# Fitting a helical minibinder to an anti-sigma factor antagonist

We begin with a 91-residue minibinder that lays its first and fourth helices against an anti-sigma factor antagonist from an unclassified Rhodococcus.

Starting design: DPERYVRDGLLFLVLTLRYLYKKGADEIVERIKELVEEYKEDGGKVTRRIIEEQIEILEEFVALLRKLGDEVGIKYVERQIRILKEVLKEL

Target: MNRNHDTRSVEVTTARDGSVLIVSVRGDLDLDSTPMLTAALDRALSQTMPSAVIVDLTEVAFLSSTGMTALIDTHRRIGALAVVSNGPATTRPLMLVGLDEMLSLHADLDTALAAVSS

Follow the binder's helix 1 across the surface. R4, Y5 and D8 gather around the target's L31, and D8 also hydrogen-bonds to target T66. Further along, F12, L15, T16 and Y19 cover a hydrophobic patch formed by target L96 and V97. From a binder loop, D70 pairs with target R92, and on helix 4, Y76 and R79 lean against target F62.

All the structures and changes in binding we discuss are computed, and none is measured.

## Along the two contact helices

Our first design combines Q54M and V72A, and predicted binding is improved. Binder position 54 has no lasting contact with the target either way. The smaller A72 gives up target P88 but stays against R92, while new links appear from the binder's F12 backbone to target S65 and from its R79 to target D28. Trimming the valine may let the helices settle differently, though we cannot separate the replacements. Both enter the running best.

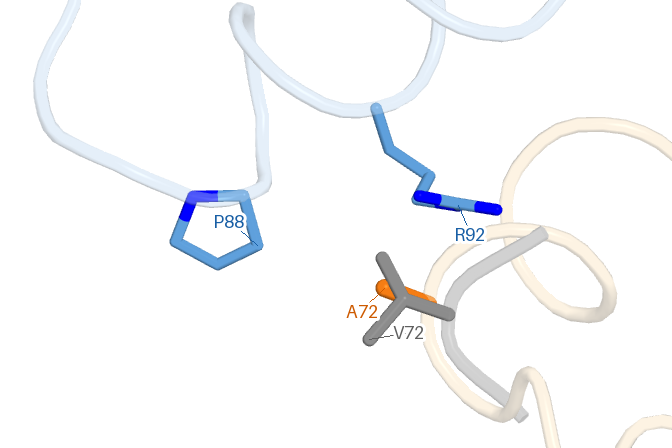
V72A beside target P88 and R92, with the old side chain in gray, the new one in orange and target residues in blue. In every panel, a dashed line is a polar contact in that particular model; the text goes by what most predictions agree on, which may be fewer bonds.

Next come F12H and F61K, which are predicted to destabilize the complex greatly. The binder's F12 rests on target V97, and its F61 grazes target L96. With polar side chains in their places, no reliable bound arrangement emerges, suggesting that this patch needs a nonpolar cover.

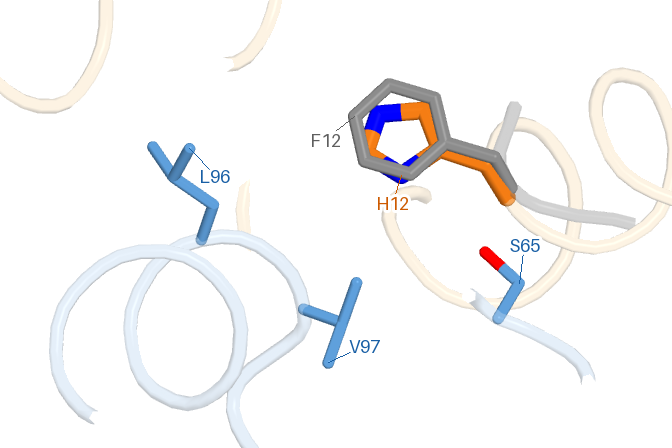
F12H near target S65, L96 and V97.

On helix 4, G73A with Y76W is predicted to be strongly deleterious. A73 meets target L96. W76 keeps the hydrogen bond to the backbone of target L63, but trades packing on that residue for target S64 and M68. Binder D70 also stops packing against target R92. Perhaps the larger ring fits this site poorly, despite its new neighbors.

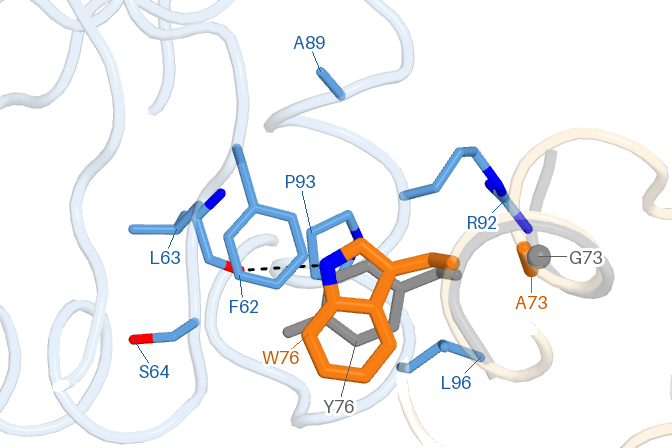
Y76W and G73A among target F62, L63, S64, P93 and L96.

With Y5K and D8K, predicted binding is sharply reduced. In the running best, Y5 hydrogen-bonds to target D32, and D8 to both the side chain and backbone of target T66. The lysine design cannot be placed with confidence. A lysine side chain cannot accept hydrogen bonds as aspartate does, which may be part of the reason.

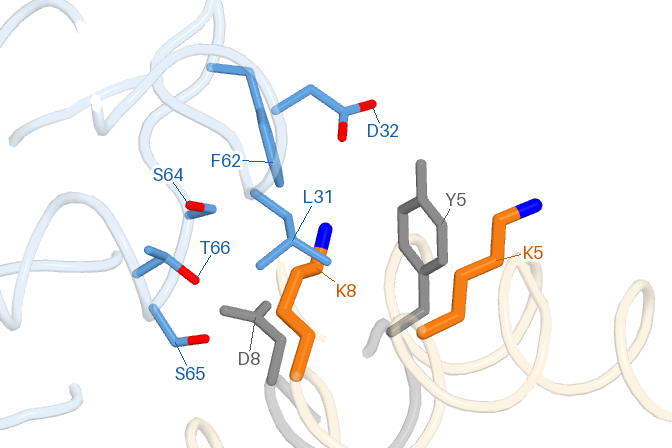
D8K and Y5K near target L31, D32, S65 and T66.

## The inner face of helix 1

Pairing R4H with L11K is predicted to destabilize the complex. H4 stays on target L31 without arginine's salt bridge to target D32, and binder Y5 loses its packing on that leucine. K11 still lies against target S65, so one possible cost is a charge held where water has limited access.

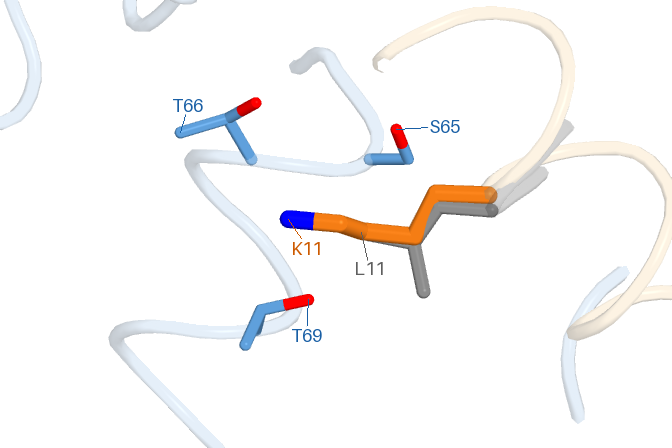
L11K beside target S65, T66 and T69.

Further up the helix, R18N and Y19L greatly reduce predicted binding. Binder position 18 makes no regular contact before or after. L19 meets target L96 as the tyrosine does, and binder T16 even gains target V97. These contacts do not explain the loss.

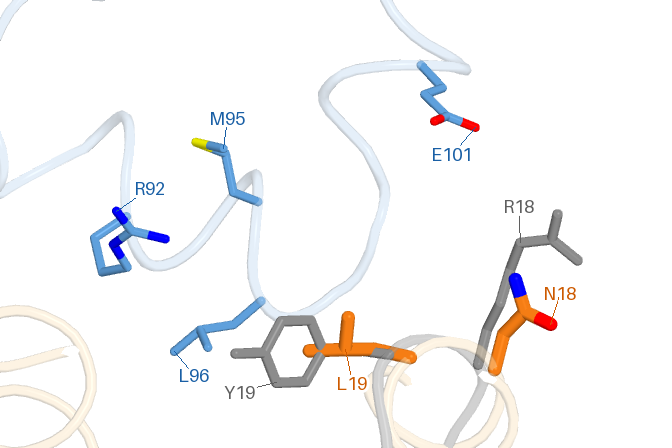
Y19L and R18N with target R92, M95, L96 and E101.

The design carrying L11F and K22R is predicted to be deleterious. R22 preserves the salt bridge to target E101. Around target S65, however, F11 loses the leucine's contact and the binder's F12 backbone loses its hydrogen bond, although binder D8 gains bonds there. An aromatic ring may be too bulky for position 11.

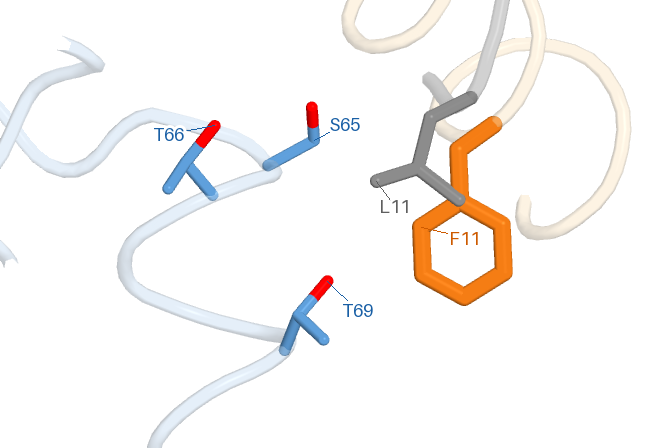
L11F with target S65, T66 and T69.

Now take L15M with G73S, a pair predicted to stabilize the complex. The flexible M15 keeps leucine's contact with target V97. Where glycine only brushes the surface, S73 hydrogen-bonds to target R92 and rests against L96. Binder Y19 gains target M95, while binder D70 loses its packing on target R92 but retains the salt bridge. A closer fit around the hydrophobic patch is a plausible reading, and both replacements are carried forward.

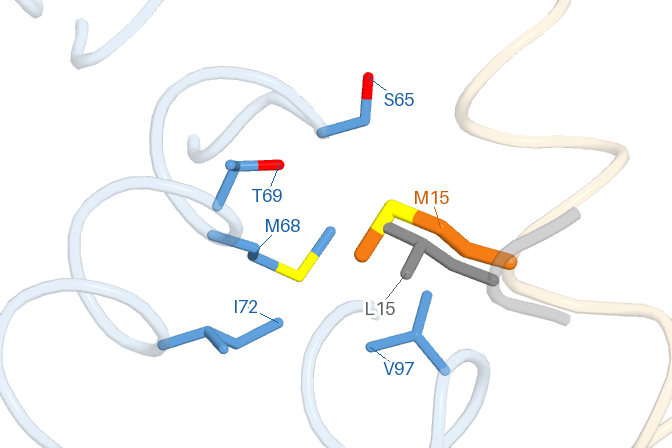
L15M among target S65, M68, I72 and V97.

## The rim at target F62 and L31

When we combine L11T and R79W, predicted binding is reduced. T11 remains against target S65, and W79 stays on target F62 but loses the salt bridge to D28. The polarity of threonine or the bulk of tryptophan could be responsible.

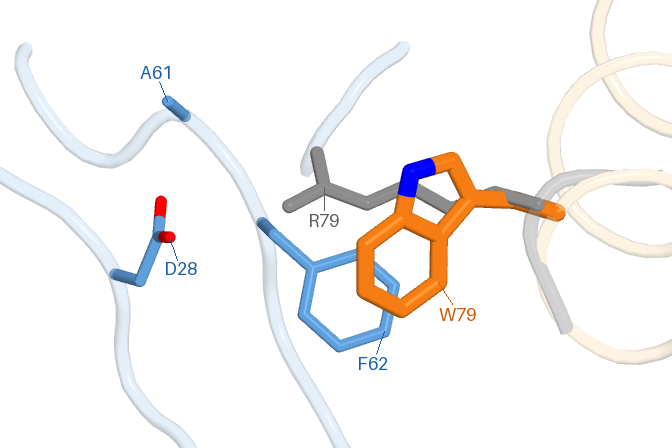
R79W beside target D28, A61 and F62.

K22R, R79M and I83L together are predicted to destabilize the complex. R22 turns a glancing contact with target E101 into a salt bridge, while M79 keeps target F62 and gives up D28. Binder L83 has only a faint hold on target F62, and binder Y19 leaves target M95. The lost packing may outweigh the new ion pair.

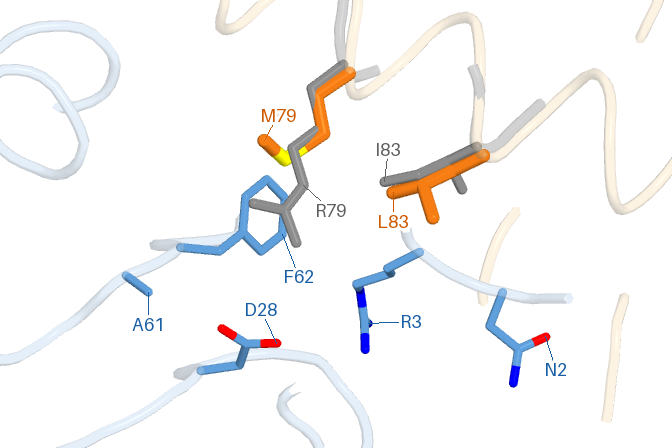
R79M and I83L near target R3, D28 and F62.

R4A with E53K is predicted to be neutral, so the running best stays. Binder position 53 does not engage the target in either form. A4 still touches target L31, and the salt bridge it gives up with target D32 appears dispensable, perhaps because water competes well for such charges.

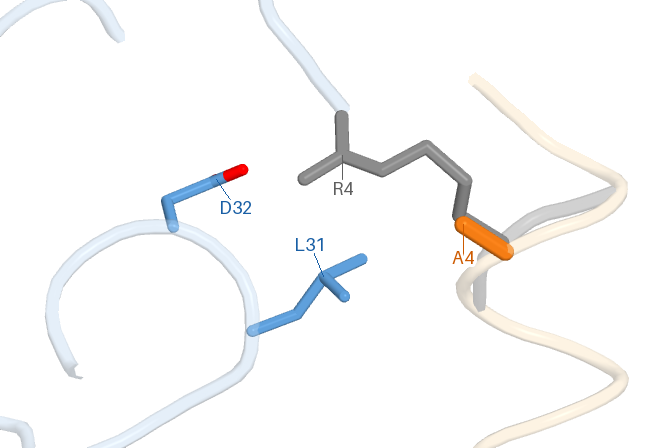
R4A beside target L31 and D32.

## Around target L96 and R92, and away from the interface

With R4K, F12A and L65M, predicted binding is greatly reduced. Beforehand, R4 pairs with target D32, F12 covers target L96 and V97, and binder L65 just reaches target L96. Afterward we have no trustworthy complex to inspect. Since position 4 can lose its salt bridge at little apparent cost, the missing F12 ring is a reasonable suspect, though it is not tested alone.

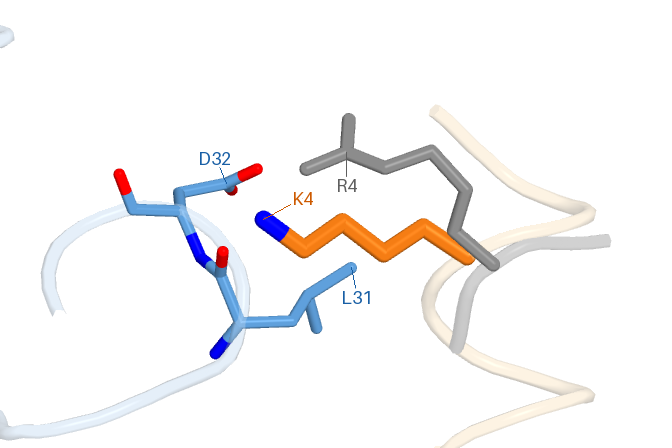
R4K near target L31 and D32, overlaid on the earlier design's pose.

M15T and D70G are predicted to be strongly deleterious. They remove the methionine lying on target V97 and the carboxylate paired with target R92, and the binder's position becomes uncertain. Shorter reach, lost charge and a looser loop could each contribute.

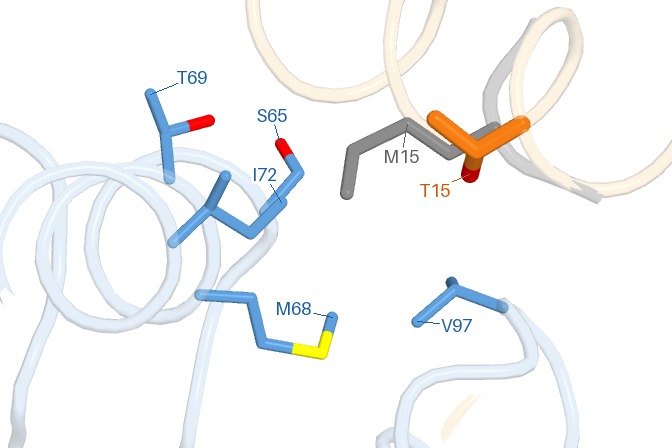
M15T overlaid on the earlier design's pose, near target M68, I72 and V97.

For D42N with K89R, predicted binding is essentially unchanged. Neither binder position holds a contact with the target before or after, so these conservative replacements probably have little to act on. Neither is kept.

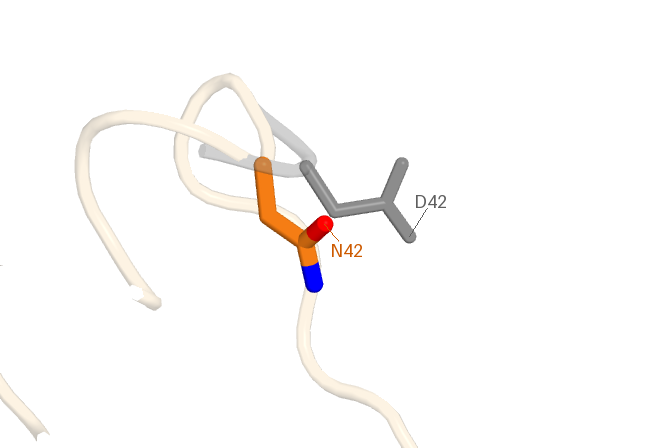
D42N, with no target residue close enough to draw.

Combining F61L and D70N is predicted to destabilize the complex severely. In the running best, F61 now lies against target L96 and D70 pairs with target R92; the new design has no dependable placement. Asparagine keeps aspartate's shape without its charge, which hints that the charge matters, but the lost aromatic ring is also a candidate.

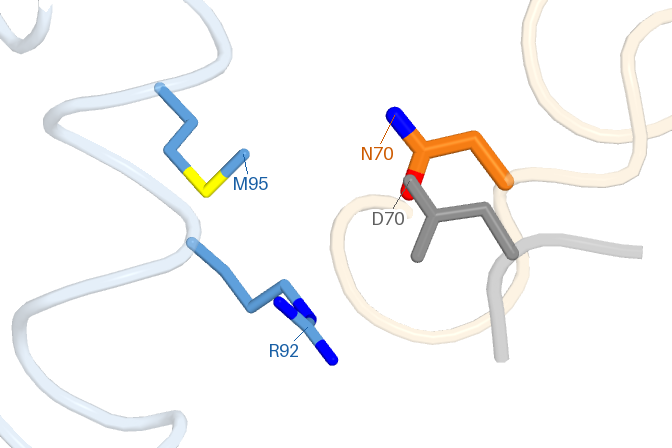
D70N beside target R92 and M95.

## Across the binding face

The next design brings together R4A, L11V and R49E, and is predicted to be beneficial. A4 again keeps target L31 without the salt bridge, and binder position 49 remains out of steady contact. V11 stays on target S65, while binder D8 gains a hydrogen bond to target S64 and binder F12 gives up target L96. The compact, nonpolar valine may help D8 settle into place, although it is not isolated here. All three replacements join the running best.

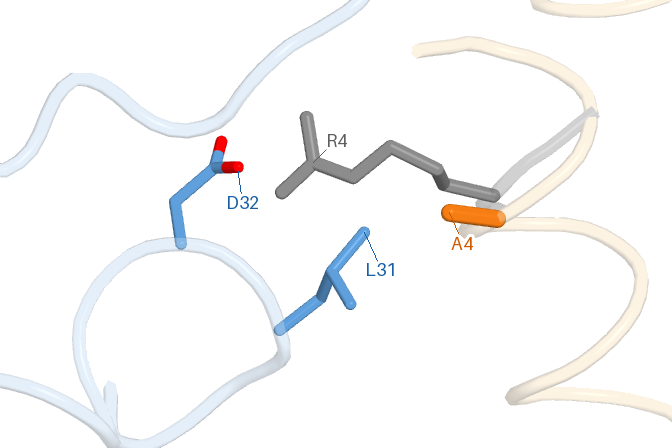
R4A with target L31 and D32.

With Y19L and D70W, predicted binding is sharply reduced. The binder loses the tyrosine spanning target M95 and L96 and the acid facing target R92, and no convincing bound position is found. Either loss could matter, since every design altering either position has fared much worse.

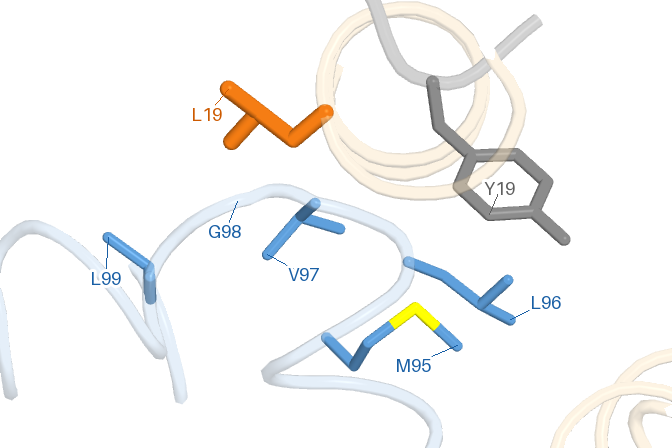
Y19L overlaid on the earlier design's pose, near target M95, L96 and V97.

On helix 4, R79K, E86K and E90V are predicted to be neutral and are not kept. Binder positions 86 and 90 form no stable contacts either way. K79 stays on target F62 without the salt bridge to D28, which suggests that losing this bridge does not by itself explain the earlier results at position 79.

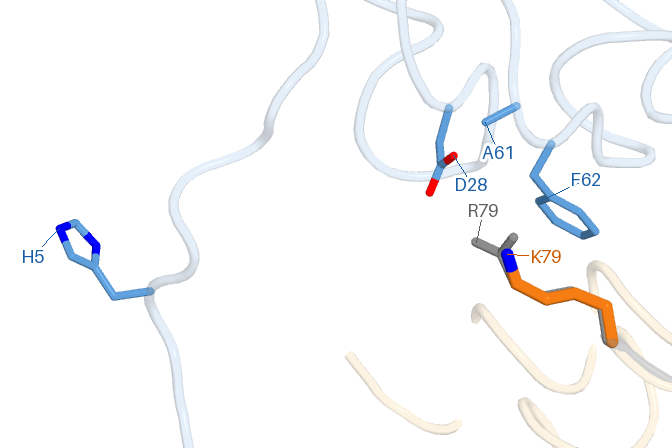
R79K near target H5, D28, A61 and F62.

## The interface as a whole

The overall best design carries R4A, L11V, L15M, R49E, Q54M, V72A and G73S. Its predicted binding is greatly improved over the start, and its interface is modelled with confidence.

Final design: DPEAYVRDGLVFLVMTLRYLYKKGADEIVERIKELVEEYKEDGGKVTREIIEEMIEILEEFVALLRKLGDEASIKYVERQIRILKEVLKEL

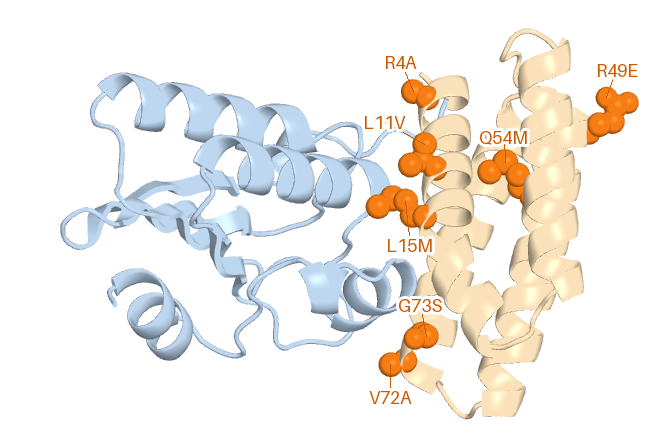
The final complex, with the target in pale blue, the binder in pale orange and side chains that differ from the start as orange spheres.

So what does this target want? Because the replacements come in groups, our answer for each position is an inference. The predictions favor a broad nonpolar cover over target M95, L96 and V97, with aromatic rings at binder positions 12, 19 and 61 and a methionine at 15. They also favor well-placed acids: binder D8 for target S64 through T66, and binder D70 for target R92. Tyrosines at binder positions 5 and 76 combine packing with hydrogen bonding, while I83 and a long basic side chain at 79 rest on target F62.

Elsewhere on the binder, the predictions favor compact residues: valine at 11, alanine at 72 and serine at 73. They argue against charged, polar or aromatic residues at 11, tryptophan at 76 or 79, and removing the central rings or either anchoring acid. The rim salt bridges from binder positions 4 and 79 appear optional.